A binder at this site had to pair with the exposed backbone of a β-strand while accommodating a patchwork of hydrophobic, amide and acidic side chains nearby. The target was an outer membrane protein β-barrel domain-containing protein from Flavobacteriaceae, and the binder was an 81-residue minibinder. All structures and outcomes described here were computed, not measured.

Target sequence: MKKVFFIAFLAVASLGELNAQEGVLNGGFNIGVPTGDASDISNLTLGAELNYMFPVADGFTLGPSVQYSHFFGKDVDLIGGGTLEVSDASFLPISGAARFNVSEKFVVGANIGYAVGLDENNDGGFYYRPIVGYKIGGTTQLNLSYSGISNDGTNISNVSLGVMFGL

Starting binder sequence: DLHGRKFYVNDPFFAARFMKLVKKMAKIVKKAKDKGDDDLVDKAIKKAKKMMLKFIKKYVPDDDGERTLLVRLQFVDIVNQ

In the starting model, the binder's first strand ran along target residues Thr83 to Ser87, and its first helix lay across the neighbouring strands and loops. Each variant was compared with the parent sequence, the best design up to that point.

With arginine in place of Lys6 and phenylalanine in place of Asp11, predicted affinity fell sharply. Lys6, on the binder's strand, had only grazed target Thr83 and Glu85, while Asp11, in the following loop, had rested against target Asn121. The variant could not be placed with confidence, and neither replacement could be blamed separately.

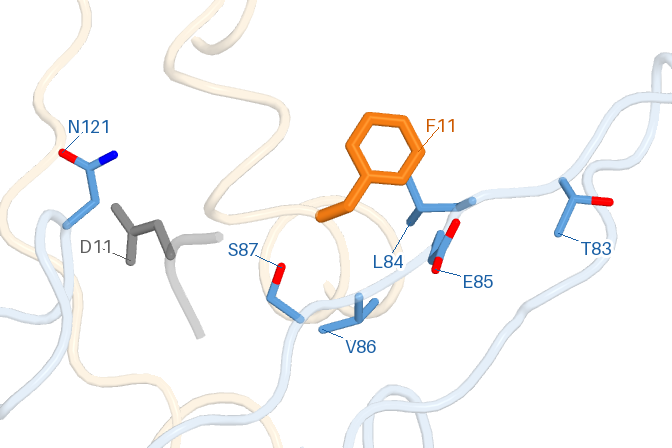
Phenylalanine in place of Asp11, overlaid on the parent pose near target Glu85, Ser87 and Asn121, with the old side chain gray, the new one orange and target residues blue. Only one of the repeated predictions is pictured each time, with dashes for its possible hydrogen bonds; the text follows the consensus of the predictions, so the two can differ.

Threonine in place of Phe7, together with asparagine in place of Ala16, sent computed binding far down. Phe7 had packed against target Leu78 and Leu84 and made backbone hydrogen bonds to Thr83 and Glu85; Ala16, in the first helix, had scarcely met the target. Both replacements put polar groups near hydrophobic surface, a possible cost, but no reliable pose was available to show it.

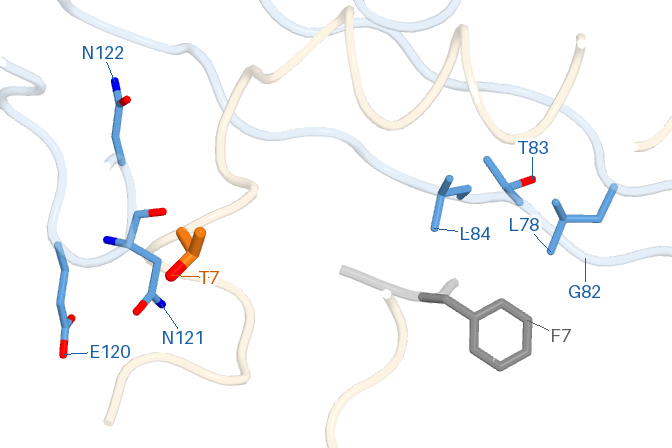
Threonine in place of Phe7, overlaid on the parent pose near target Leu78, Thr83 and Leu84.

Asparagine in place of Phe13 lowered predicted affinity greatly. This ring in the first helix had covered target Phe91, Gly124, Ile149, Asn151, Thr154 and Ile156. The variant had no dependable binding mode, suggesting that a small polar amide could not substitute for a broad nonpolar face.

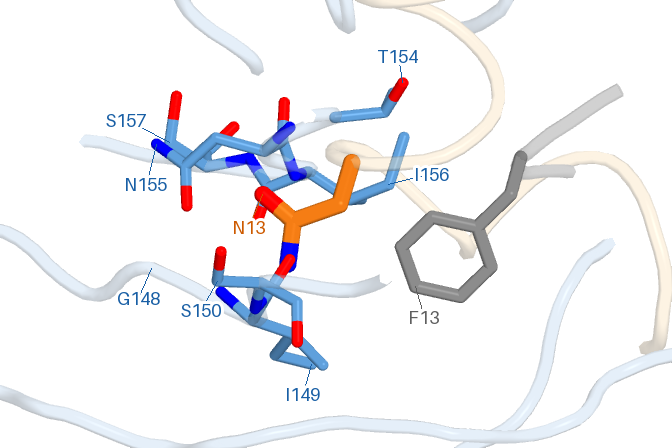
Asparagine in place of Phe13, overlaid on the parent pose near target Ile149, Thr154 and Ile156.

When glutamine stood in place of both Phe13 and Arg17, computed binding went down steeply. Arg17, a helical turn beyond the ring, had hydrogen-bonded to target Asn151, including its backbone, and to Thr154. The pose became uncertain, and the loss could not be divided between the ring and the guanidinium group.

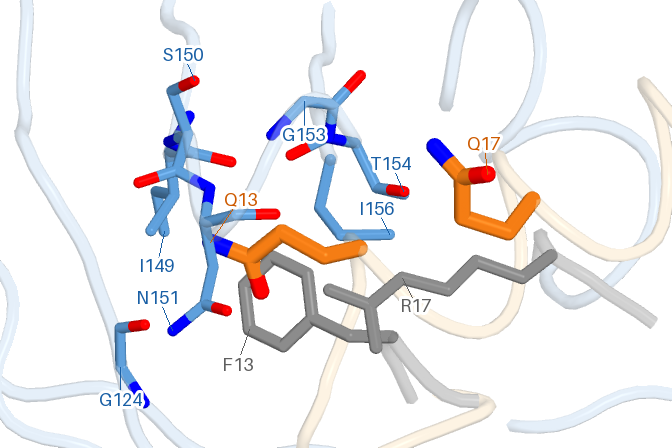
Glutamine in place of Phe13 and Arg17, overlaid on the parent pose near target Ile149, Asn151 and Thr154.

Predicted affinity fell with proline in place of Lys23. The lysine, further along the first helix, had formed a salt bridge with target Asp40. Proline lacks both the charge and the backbone NH that a helix uses, so either could have mattered; the model offered no trustworthy pose.

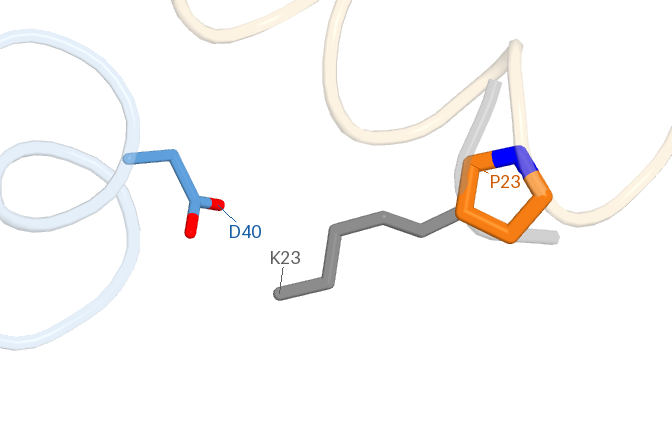
Proline in place of Lys23, shown with target Asp40.

A variant with arginine in place of Lys58 and glutamate in place of Gln81 also went down in computed binding. Lys58, in the second helix, had just brushed target Asp152, and the binder's terminal Gln81 had held no steady contact. These sparse contacts did not explain the decline or the uncertain placement of the variant.

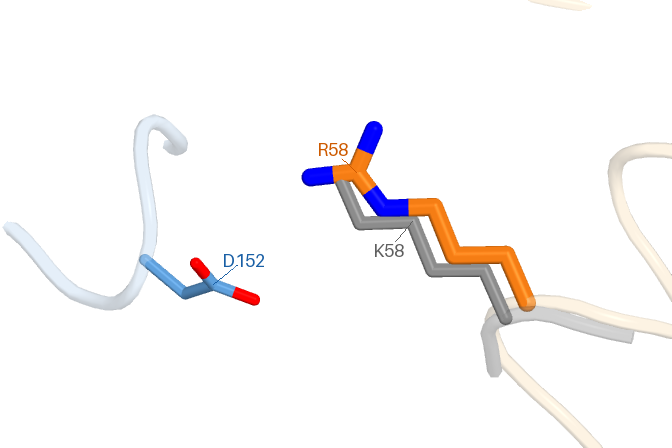
Arginine in place of Lys58, shown with target Asp152.

With methionine in place of Phe7, predicted affinity rose greatly, and this variant became the parent sequence. Met7 kept the backbone hydrogen bonds to target Thr83 and Glu85 but gave up the packing against Leu78 and Leu84. In the binder's third helix, Gln74 gained a hydrogen bond to the backbone of target Ile79, and Ile78 packed against that same residue. A flexible, unbranched side chain may have let this helix settle closer than the rigid ring had allowed.

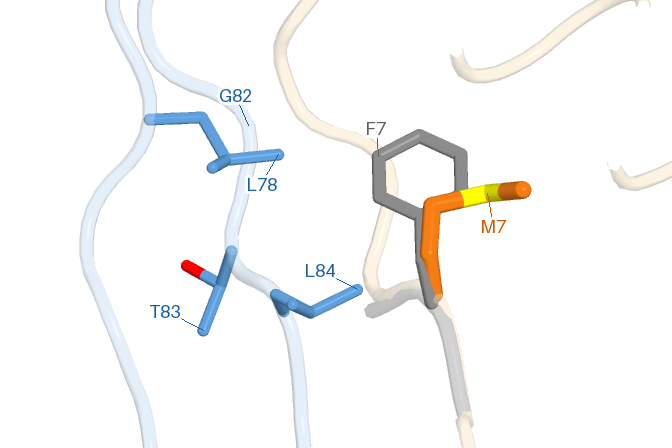
Methionine in place of Phe7, shown with target Leu78, Thr83 and Leu84.

Leucine in place of Phe13, combined with glutamine in place of Lys20, brought a large fall in computed binding. Leu13 reached only target Asn151 and Ile156, leaving most of the ring's footprint uncovered. In the same helix, Gln20 made a hydrogen bond to target Asp37 where lysine had made a salt bridge. Packing by binder Asn10 and Met19 also diminished. Reduced coverage and the lost charge were both plausible causes.

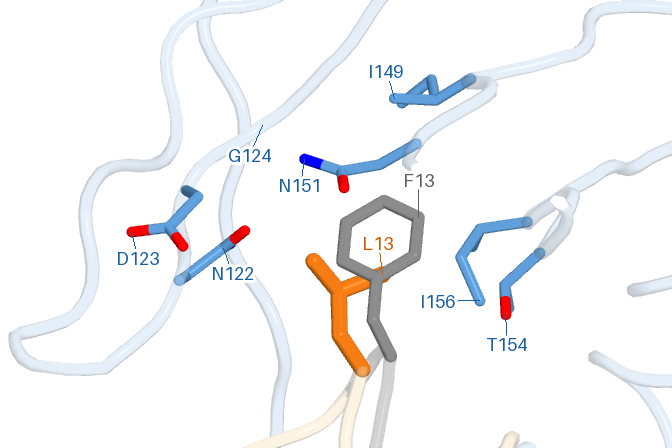
Leucine in place of Phe13, shown with target Ile149, Asn151, Thr154 and Ile156.

Asparagine in place of Phe13, now on the Met7 parent sequence, again made predicted affinity fall steeply. No credible pose emerged, so the improvement around target Ile79 apparently could not compensate for removing the ring.

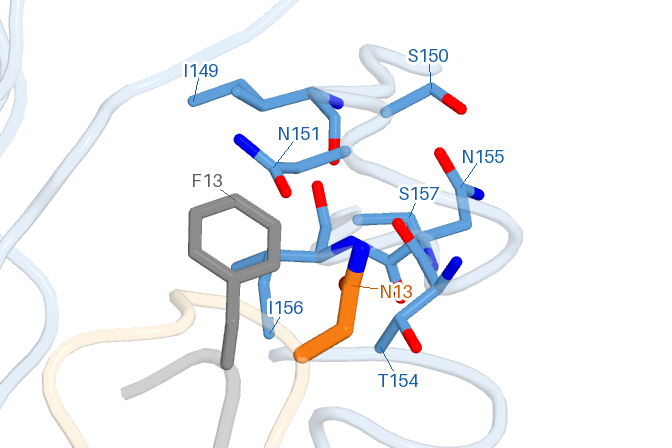
Asparagine in place of Phe13, overlaid on the parent pose near target Ile149, Asn151 and Ile156.

Computed binding went far down with lysine in place of Arg17 and valine in place of Asp77. Lys17 kept a hydrogen bond to target Thr154 and formed a salt bridge with Asp152, but lost the bonds to Asn151. Val77, in the third helix, lost the aspartate's packing against target Ile79 and Gly80, and several contacts elsewhere lapsed. Keeping a positive charge at position 17 did not protect the variant, although either replacement could have caused the fall.

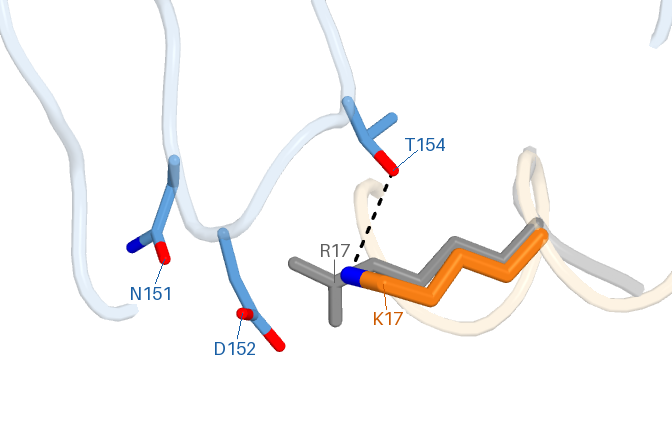
Lysine in place of Arg17, shown with target Asn151, Asp152 and Thr154.

Glutamate in place of Asp77 left predicted affinity about level, and the parent sequence was retained. The longer acid still lay against target Ile79 and Gly80, suggesting room for an extra methylene, while binder Lys6 lost its packing against target Glu85.

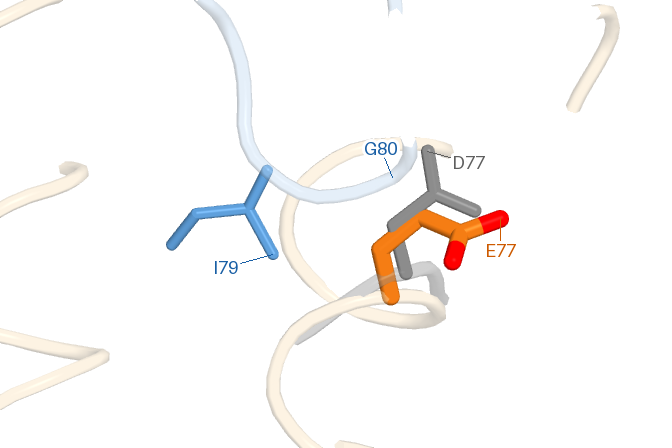
Glutamate in place of Asp77, shown with target Ile79 and Gly80.

With asparagine in place of Gly4, computed binding hardly moved, and the replacement was not kept. Both residues, in the loop before the binder's strand, merely skimmed target Gly81. Binder Gln81 gained a contact with target Ile79, to no evident benefit.

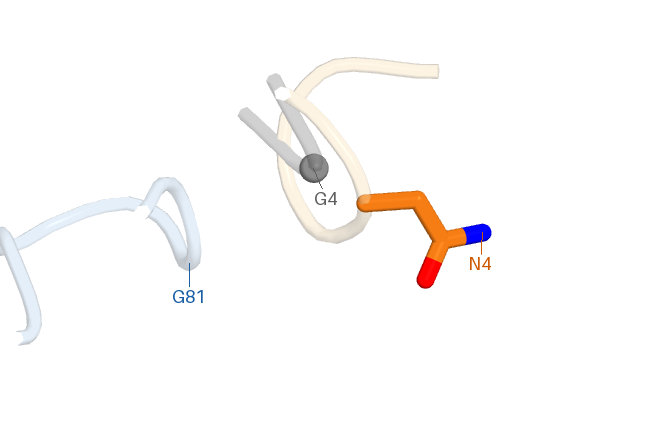
Asparagine in place of Gly4, shown with target Gly81.

Lysine in place of His3 and glutamine in place of Arg17 together produced a large fall in predicted affinity. His3, in the opening loop, had touched target Gly80, whereas Lys3 found no steady partner. Gln17 held on to target Thr154 but not Asn151, and packing by binder Tyr8 and Lys20 was lost as Ala16 gained a contact with target Asp37. The Asn151 bonds had also disappeared with Lys17, hinting that arginine's reach and multiple donors mattered, though position 17 was never changed alone.

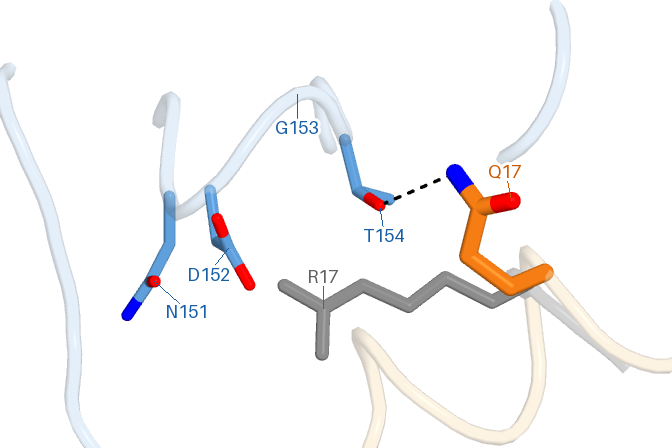
Glutamine in place of Arg17, shown with target Asn151, Asp152 and Thr154.

Phenylalanine in place of Pro12 left computed binding essentially unchanged, so the parent sequence stayed. At the start of the first helix, proline had touched target Ala89 and Asn122; the ring reached Ile41, Ser42, Phe71, Val86, Ala89 and Ile156. However, binder Phe13 lost target Ile149, and binder Met19 exchanged target Leu84 for Ile41. Such shifts may have offset the added hydrophobic packing.

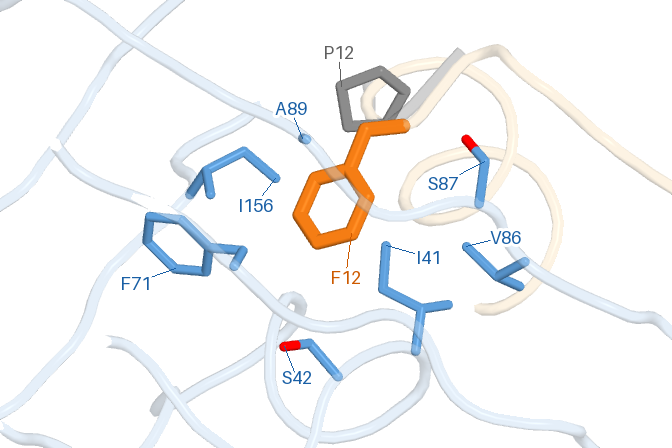
Phenylalanine in place of Pro12, shown with target Ile41, Phe71, Val86 and Ala89.

With phenylalanine in place of Pro12 and tryptophan in place of Phe13, predicted affinity rose, and both replacements entered the parent sequence. Phe12 made the same contacts as it had alone. Trp13 retained the entire original footprint of Phe13, including target Ile149, and added packing and a hydrogen bond to Asn122, which the larger indole and its NH could plausibly supply. Binder Lys6 also gained a salt bridge with target Asp75. Since Phe12 alone had been neutral, the rise appeared to require tryptophan, either by itself or in cooperation with its neighbour.

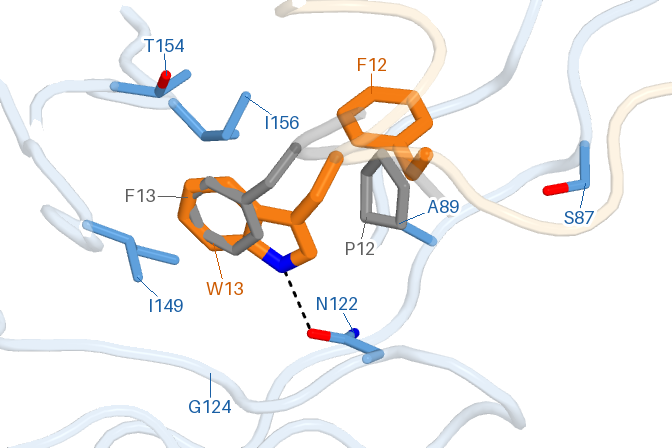
Tryptophan in place of Phe13 and phenylalanine in place of Pro12, shown with target Ala89, Asn122, Ile149 and Ile156.

Glutamine in place of Asp77 made little difference to computed binding and was not carried forward. The amide kept the contacts with target Ile79 and Gly80, while binder Phe18 and Val22 gained packing on target Leu78 and Ile79, respectively. A negative charge therefore seemed dispensable here.

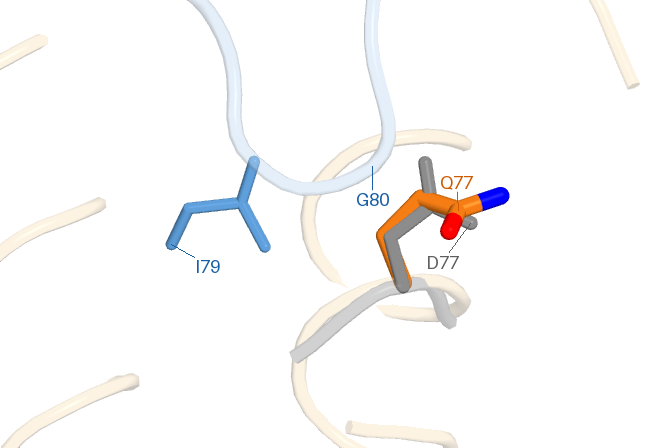
Glutamine in place of Asp77, shown with target Ile79 and Gly80.

Predicted affinity fell heavily with glycine in place of Phe12 and asparagine in place of Gln74. Glycine removed the ring from the hydrophobic patch around target Phe71 and may have loosened the helix. The shorter asparagine might have failed to reach the backbone of target Ile79. With no secure pose, these explanations could not be separated.

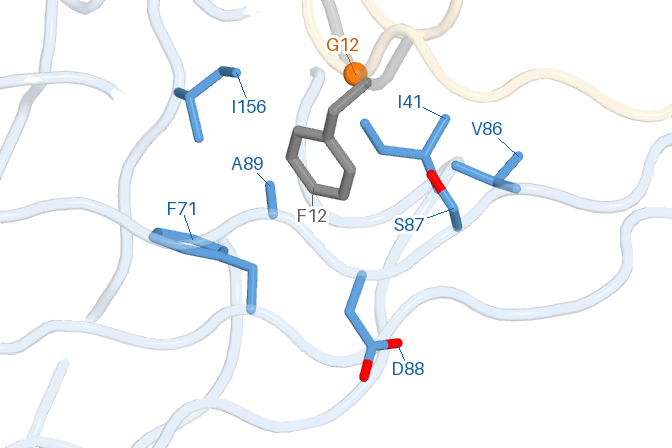
Glycine in place of Phe12, overlaid on the parent pose near target Ile41, Phe71, Val86 and Ala89.

The best design overall carried Met7, Phe12 and Trp13. Its predicted affinity was far above that of the starting design, and its interface was modelled with confidence.

Final binder sequence: DLHGRKMYVNDFWFAARFMKLVKKMAKIVKKAKDKGDDDLVDKAIKKAKKMMLKFIKKYVPDDDGERTLLVRLQFVDIVNQ

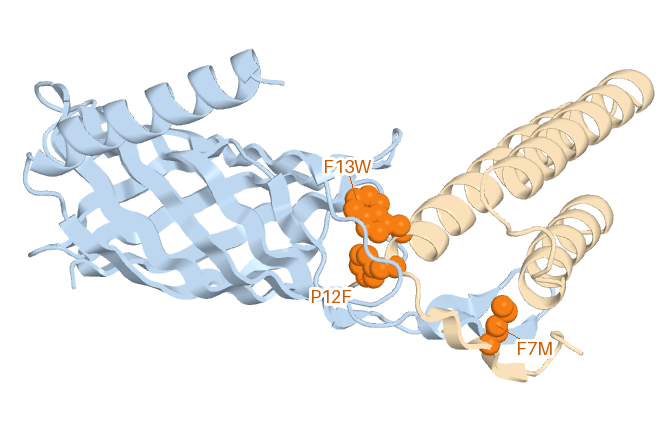
The final complex, with the target pale blue, the binder pale orange and the side chains that differ from the start as orange spheres.

The predictions favored a binder whose strand paired with target Thr83, Glu85 and Ser87, with flexible methionine at binder position 7 and the third helix resting against target Ile79. They favored a large aromatic residue at binder position 13, covering target Phe91, Ile149 and Ile156, with the best result from tryptophan beside Phe12. The best model also kept binder Arg17 bonded to target Asn151 and Thr154, and binder Lys20 and Lys23 paired with target Asp37 and Asp40, although these side chains were not cleanly tested in isolation. Binder position 4 tolerated asparagine, and position 77 accepted either acid or glutamine. The predictions argued against a small polar residue at position 13 and proline at position 23 and, less certainly because other replacements accompanied them, against leucine at 13, glycine at 12 or a shorter side chain at 17.